The target was an acyl carrier protein from Comamonadaceae: MSHPQLPTIQRIISESLLIPADRIALENPIAGLHNIDSLSFEMIIVAMEAESGKSIEPENLMPLKTVGDLADLLNKLKQTS

The starting binder was a nanobody, numbered here sequentially along its chain: QVQLQESGGGSVQAGGSLRLSCVASGSTSGIILTDWYRQAPGKQRELVAGIWADGSTFYGDFVKGRFTISRDNAKNTVYLQMDSLKPEDTAVYYCAALSYRGRRLNAGYWGHGTQVTVSS

The two are predicted to dock like this:
């Protein structure tokens, strides 16, 4: 379960959904997260953009299914110029 | 911009069914998530169901399999099938969307609501 962005994505989701960070695992479906909805998902995306300094394009959001996918996206954003 | 319009509300006896529709118009290709919420008088608004652009769905805890969200992309319409209705389902039901406009993600698109009344 070692993912370089796991602590960061846990913090972002925890702050956006108001759930304990240690209850958030890479395999969790985004759609199954407690308190997830249009508003809270927007908060998560905005926080990821702020964290990386990059905009997230629609085509990169459409395929996301799990917390691990969010972590992978965040990692890619931080690795690109 | 995205405009949302709900329809299909009405009065029904307990145990009955209703199908709500949420028709989206305008710049609909940027919608990534469409949700249904409900609000009864004196209560906080609560999530009923949502459907992602890829078709994945989720439901509020109280739904317990009684409601089904679906989408017809050809009509830009999201449906909420409500079965086994109970008096506590009485509320105004709102459709909302999370959508890109250009590069900006916005969650501020809401319909005007449709009343559902379930009599015992």
């Amino acid at each position: 379960m070692s993912h370089p962005q796991l602590p960061t994505i846990q913090r972002i989701i925890s702050e956006s959904l108001l759930i304990p960070a240690d209850r958030i695992a890479l395999e969790n479906p985004i759609a199954g997260l407690h308190n997830i909805d249009s508003l809270s998902f927007e908060m998560i995306i905005v926080a990821m953009e702020a964290e990386s300094g990059k905009s997230i394009e629609p085509e990169n959001l459409m395929p996301l299914k799990t917390v691990g996918d969010l972590a992978d996206l965040l990692n890619k954003l931080k690795q690109t110029s | 911009q995205v405009q949302l319009q709900e329809s299909g509300g009405g009065s029904v006896q307990a145990g009955g069914s209703l199908r709500l529709s949420c028709v989206a118009s305008g710049s609909t290709s940027g919608i990534i998530l469409t949700d249904w919420y409900r609000q009864a008088p004196g209560k906080q608004r609560e999530l009923v169901a949502g459907i992602w652009a890829d078709g994945s769905t989720f439901y509020g805890d109280f739904v317990k399999g009684r409601f089904t969200i679906s989408r017809d992309n050809a009509k830009n319409t999201v449906y909420l099938q409500m079965d086994s209705l109970k008096p506590e389902d009485t509320a105004v039901y709102y459709c909302a969307a999370l959508s890109y406009r250009g590069r900006r993600l916005n969650a501020g698109y809401w319909g005007h609501g449709t009343q559902v009344t379930v009599s015992s």

The site was largely helical, with adjoining loops. On the target, Ile30, Ala31, Phe41, Ile45, Pro58, Leu61 and Met62 offered nonpolar surface, while Asp37, Ser38, Glu42, Glu57 and Lys65 offered polar or charged groups. The nanobody met them with all three CDR loops and part of its framework. Every structure here, and every gain, loss or tie in binding, was a computational estimate rather than a measurement. Each step tested one mutation in the binder against the parent, meaning the best design up to that point.

With Leu33 to Val, in CDR1, the modelled complex seemed just as tightly bound. Leucine had rested against the target's Asp37 and Ser38, and the shorter valine reached only Ser38. The binder's Phe58 also lost touch with the target's Ala31. Apparently neither contact mattered much, and the parent stayed as it was.

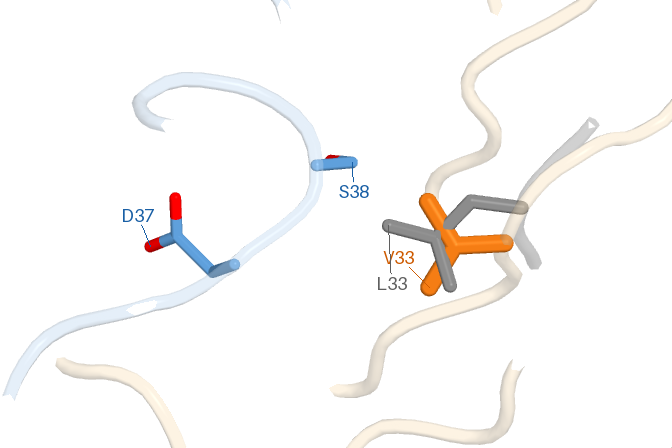
Leu33 to Val beside the target's Asp37 and Ser38, with the old side chain gray, the new one orange and target residues blue. Here and below, any dashes link polar atoms that lie close in one sampled model; the text goes by what most predictions agree on, which may be fewer bonds.

Against the target, Arg103 to Leu, in CDR3, made for a worse predicted binder. Arginine had formed a salt bridge with the target's Glu57, something an uncharged leucine cannot do. The variant could not be placed reliably on the target, so the lost charge pair was only a likely explanation.

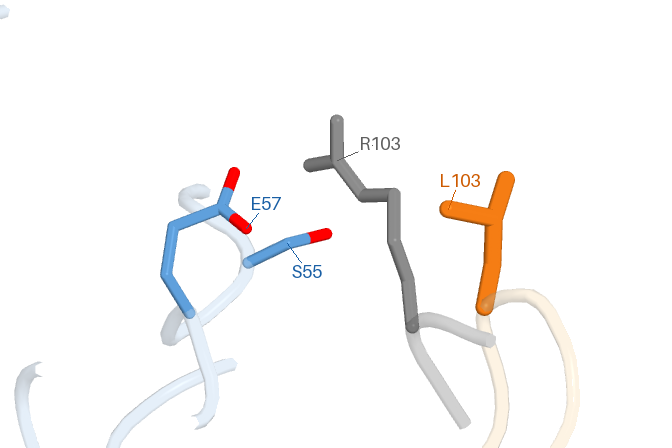
Arg103 to Leu, with the target's Ser55 and Glu57.

The Ala107 to Lys variant, also in CDR3, was predicted to bind less tightly than the parent. Alanine had nestled against the target's Leu39 and Glu42, and its backbone had hydrogen-bonded to Glu42. Lysine might seem a natural partner for that glutamate, but no dependable model of the complex emerged. The long side chain may have lacked room where a methyl group had fitted.

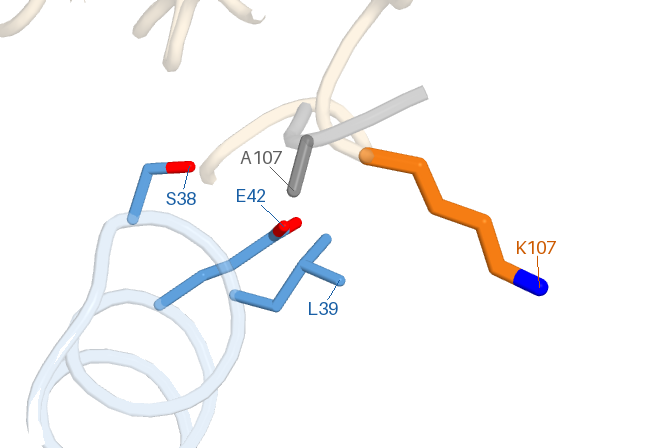
Ala107 to Lys, with the target's Ser38, Leu39 and Glu42.

For Tyr100 to His, in CDR3, the prediction was looser binding. Tyrosine had lain against the target's Pro58 and Leu61 and made a hydrogen bond to the backbone of its Ile56. The variant's position was uncertain, but a smaller, more polar ring would plausibly cover that nonpolar patch less well.

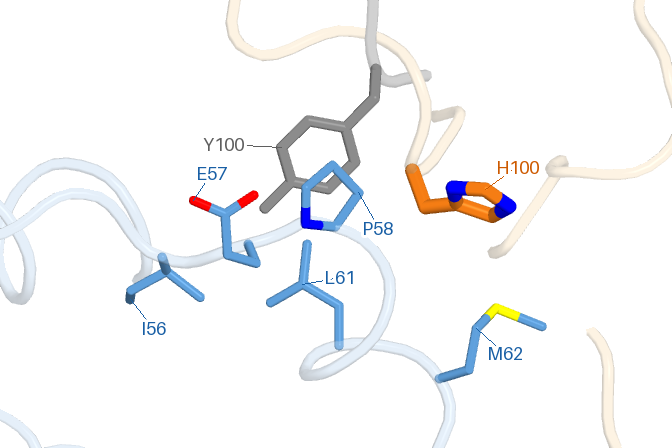
Tyr100 to His, with the target's Ile56, Pro58 and Leu61.

With Leu98 to Thr, in CDR3, the computed complex seemed far more loosely bound. Leucine had sat in the middle of the site, touching the target's Ser38, Phe41 and Glu42. No trustworthy arrangement was found with threonine. Being shorter and partly polar, it probably could not fill the space beside that phenylalanine.

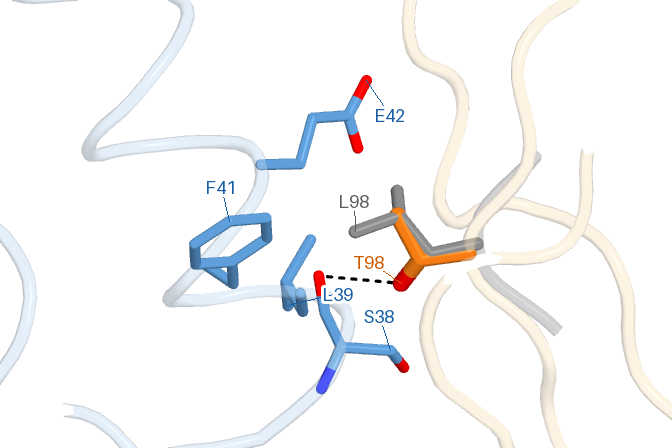
Leu98 to Thr, with the target's Ser38, Phe41 and Glu42.

Arg103 to Val made for a weaker binder in the prediction. Like leucine, valine had no charge to offer the target's Glu57, and again the binding geometry was unresolved. Two nonpolar replacements had now fared alike, suggesting that the long, positive side chain was useful here.

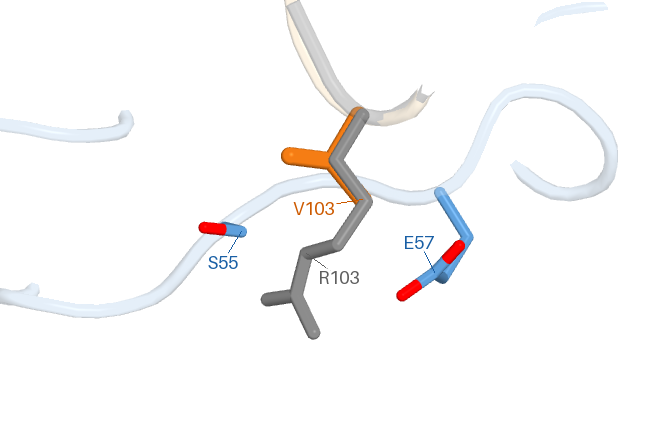
Arg103 to Val, with the target's Ser55 and Glu57.

The Tyr100 to Phe variant was expected to bind about as tightly as the parent. Removing the hydroxyl removed the hydrogen bond to the target's Ile56 backbone, while the ring stayed against its Pro58 and Leu61. Read alongside the histidine result, this implied that the ring's packing mattered more than the hydrogen bond. With no gain, the parent kept tyrosine.

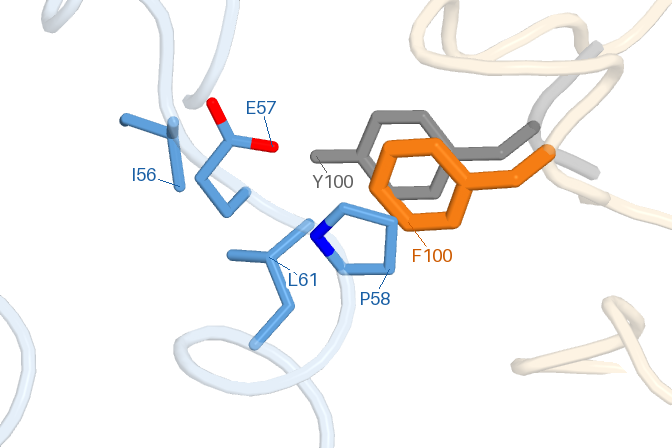
Tyr100 to Phe, with the target's Ile56, Pro58 and Leu61.

For Leu105 to His, in CDR3, computed binding was weaker. Leucine had made a simple hydrophobic contact with the target's Ile45. Histidine gave no convincing bound structure, perhaps because its polar ring was a poor partner for a purely hydrocarbon side chain.

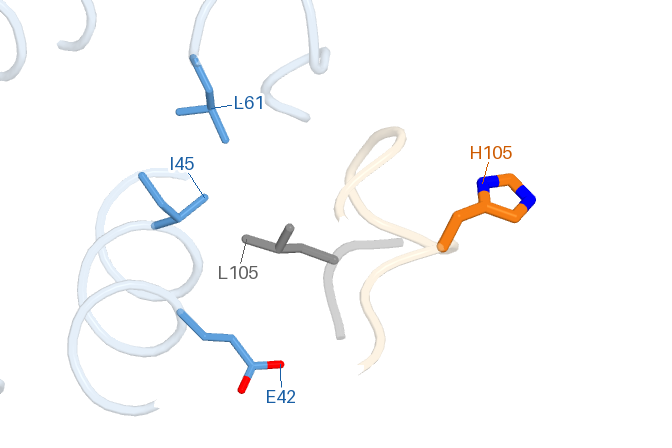
Leu105 to His, laid onto the parent's pose, with the target's Glu42, Ile45 and Leu61.

With Tyr100 to Arg, the predicted complex seemed more loosely bound. The mutation put a flexible, charged chain where a flat ring had covered the target's Pro58 and Leu61. Its new contacts could not be established, but the result agreed with a preference for a largely nonpolar ring.

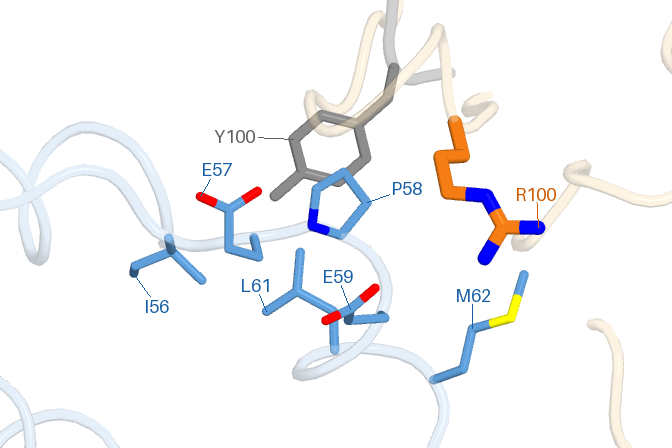
Tyr100 to Arg, with the target's Glu57, Pro58, Glu59 and Leu61.

Against the target, Asp54 to Trp, in CDR2, made for a better predicted binder. Aspartate had touched the target's Lys65 and formed a salt bridge with it. Tryptophan gave that up and leaned on the target's Met62, which the binder's Ile32 no longer touched. Meanwhile, the binder's Arg103 gained packing against the target's Glu57. Exposed salt bridges often contribute little because water competes for both charges, so covering the methionine may have been the better bargain. This variant became the parent.

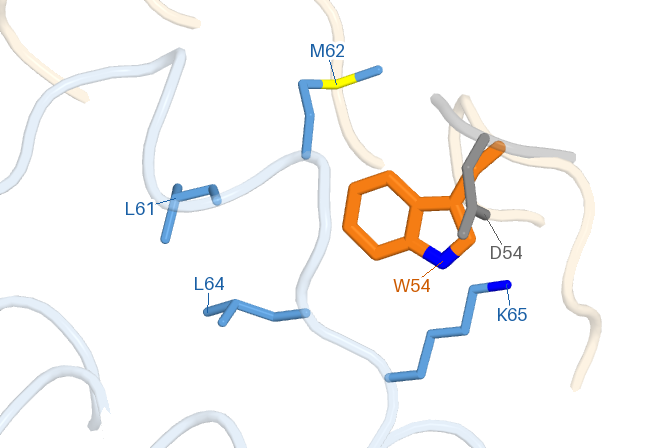
Asp54 to Trp, with the target's Met62, Leu64 and Lys65.

The Ile32 to Pro variant, in CDR1, was predicted to bind far less tightly than this parent. Ile32 had only grazed the target's Leu61 in the parent, so lost contacts hardly explained the size of the drop, and the variant had no reliable placement. Proline restricts the backbone and lacks an amide hydrogen, so it may have distorted the loop.

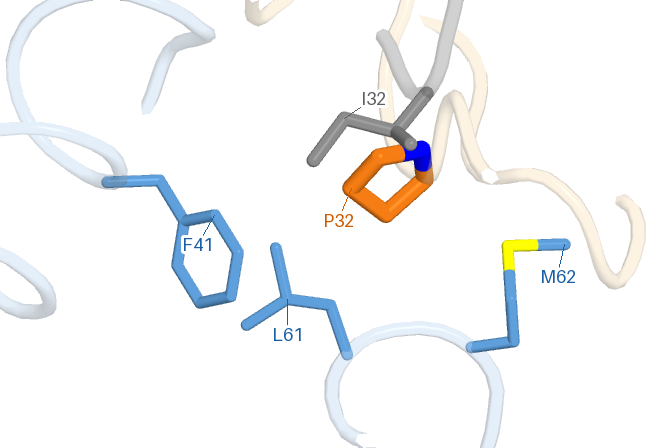
Ile32 to Pro, with the target's Phe41, Leu61 and Met62.

For Leu98 to Tyr, the calculation gave much looser binding. Leucine's snug fit against the target's Ser38, Phe41 and Glu42 gave way to an uncertain complex. Threonine had been smaller and tyrosine was larger, and both carried a hydroxyl. The position seemed to need a nonpolar side chain of about leucine's shape.

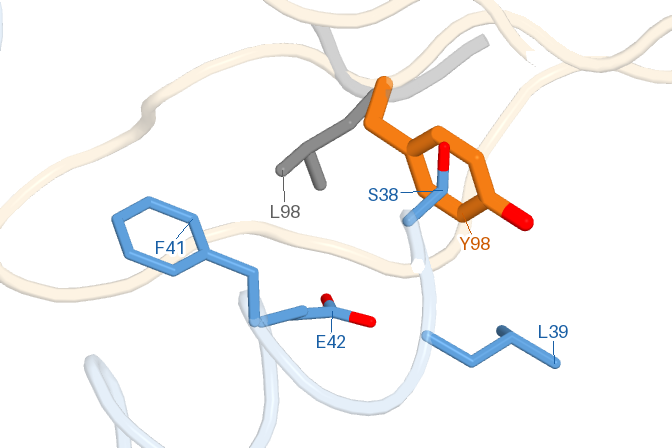
Leu98 to Tyr, laid onto the parent's pose, with the target's Ser38, Phe41 and Glu42.

With Tyr100 to Arg, now on the Trp54 parent, the modelled complex again seemed more loosely bound. This time the contacts could be read. Arginine stayed against the target's Pro58 and formed a salt bridge with its Glu59, but lost tyrosine's packing on target residues Glu57 and Leu61 and the hydrogen bond to Ile56. The binder's Arg103 also let go of the target's Glu57, salt bridge included. New contacts from the binder's Tyr37, Trp52 and Leu105 did not compensate. In effect, one charge pair had replaced another, and the ring's packing had been sacrificed.

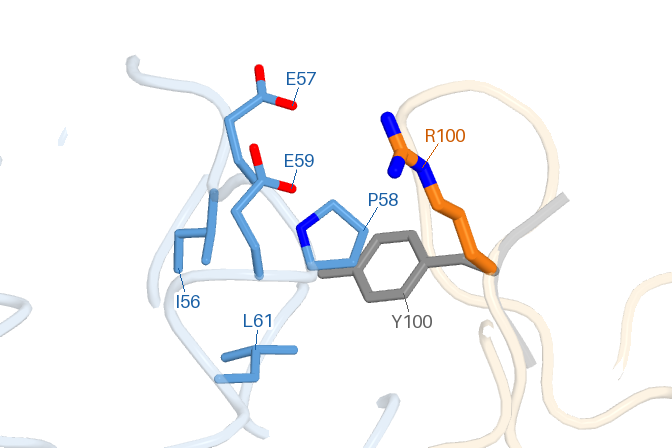
Tyr100 to Arg, with the target's Glu57, Pro58, Glu59 and Leu61.

Trp52 to Phe, in CDR2, made for a far better binder in the prediction. Tryptophan had touched the target's Ile30 and Phe41, whereas phenylalanine touched its Ala31 and Phe41. The neighbouring binder residue Trp54 gained packing against the target's Pro63 and Leu64 and a hydrogen bond to that leucine's backbone, while the binder's Leu33 lost contact with the target's Asp37. The smaller ring probably let CDR2 settle more comfortably, so some of the benefit may have come through its neighbour. The mutation was carried forward.

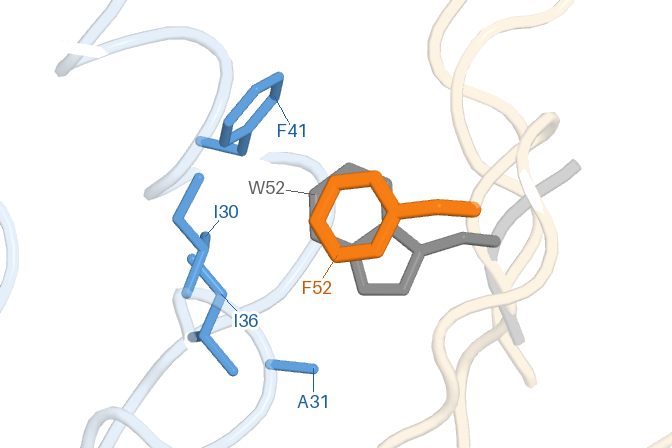
Trp52 to Phe, with the target's Ile30, Ala31 and Phe41.

The Trp54 to Ser variant was computed to bind more tightly than the parent. Tryptophan had by then been resting on the target's Phe41, Pro63 and Leu64. Serine gave up that packing but kept the hydrogen bond to the target's Leu64 backbone, added a backbone-to-backbone bond with its Met62, and touched its Lys65. The binder's Ile32 regained the target's Phe41 and Met62, and the binder's Phe52 reached the target's Ile30.

Bulk was therefore unlikely to be what position 54 needed. Both replacements were uncharged and both engaged the target's Met62, and serine apparently did so while leaving room for its neighbours. This variant became the parent.

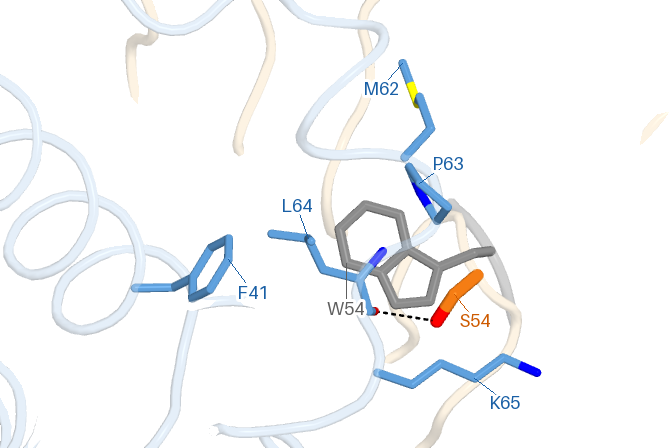
Trp54 to Ser, with the target's Met62, Leu64 and Lys65.

For Leu98 to Gln, predicted binding was far weaker. Glutamine only brushed the target's Ser38 and Glu42 and lost its Phe41 altogether. The binder's Tyr37 came away from the target's Asp37, and the binder's Leu105 from the target's Ile45. A new backbone hydrogen bond from the binder's Asn106 to the target's Glu42 did not offset this. Since glutamine is close to leucine in size, polarity was a likely problem, and the loosening extended well beyond the mutated residue.

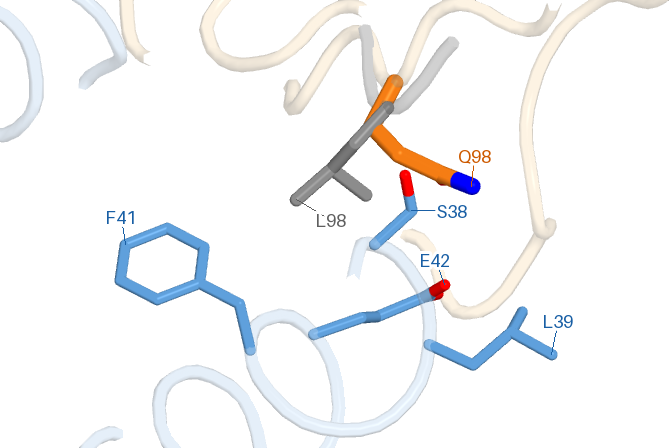
Leu98 to Gln, with the target's Ser38, Phe41 and Glu42.

With Ile31 to Val, in CDR1, the computed complex seemed just as tightly bound. Either side chain made only glancing contact with the target's Met62, so trimming one carbon probably changed little. The binder's Tyr37 lost its packing against the target's Asp37 without evident cost. The parent was retained.

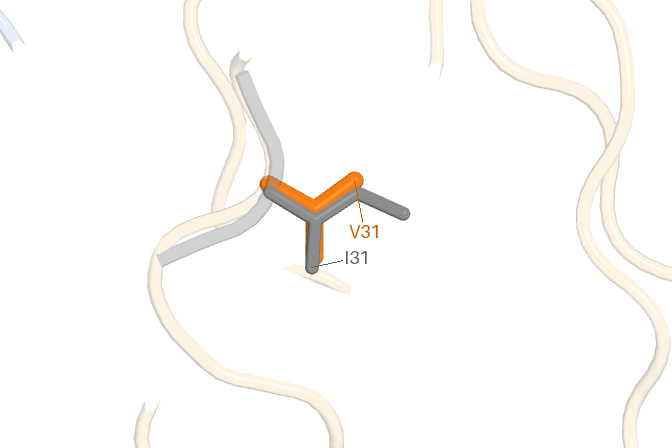
Ile31 to Val, with no target residue near enough to be drawn.

The best design overall carried Trp52 to Phe and Asp54 to Ser, the latter reached by way of tryptophan. Its interface was modelled with confidence, and it was predicted to bind far better than the starting nanobody: QVQLQESGGGSVQAGGSLRLSCVASGSTSGIILTDWYRQAPGKQRELVAGIFASGSTFYGDFVKGRFTISRDNAKNTVYLQMDSLKPEDTAVYYCAALSYRGRRLNAGYWGHGTQVTVSS

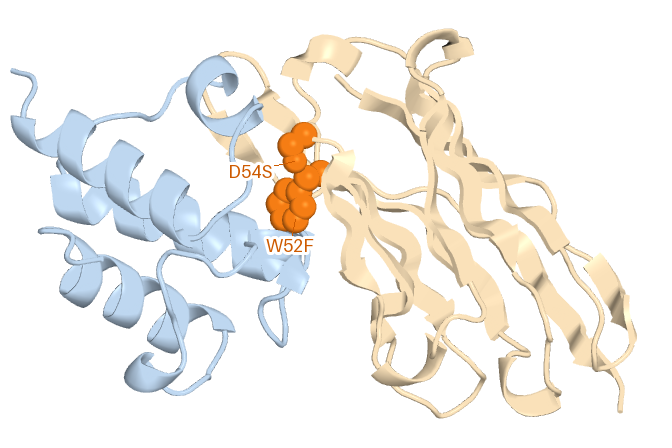
The whole final complex, with the target pale blue, the binder pale orange and the side chains that differ from the start as orange spheres.

Taken together, the predictions favored a close nonpolar fit around the target's Phe41, supplied by the binder's Leu98, Phe52 and Ile32. At binder position 52, phenylalanine did much better than tryptophan. At 54, a small, uncharged serine did best, with hydrogen bonds to the target's backbone at Met62 and Leu64. Position 100 preferred tyrosine or phenylalanine over the target's Pro58 and Leu61, and position 105 preferred leucine to histidine against the target's Ile45. Alanine at 107 and arginine at 103 outperformed their replacements, although the arginine's salt bridge was absent from the final model. The binder's Asp35 and Tyr37 hydrogen-bonded to the target's Ser38 and Asp37, respectively, but were never varied, and binder positions 31 and 33 tolerated valine.

The predictions argued most strongly against polar or ill-fitting side chains at binder position 98 and proline at 32. They also disfavored histidine or arginine at 100, nonpolar replacements at 103 and lysine at 107. A charged target residue nearby was not, by itself, a good reason to give up a well-fitting side chain for a possible salt bridge.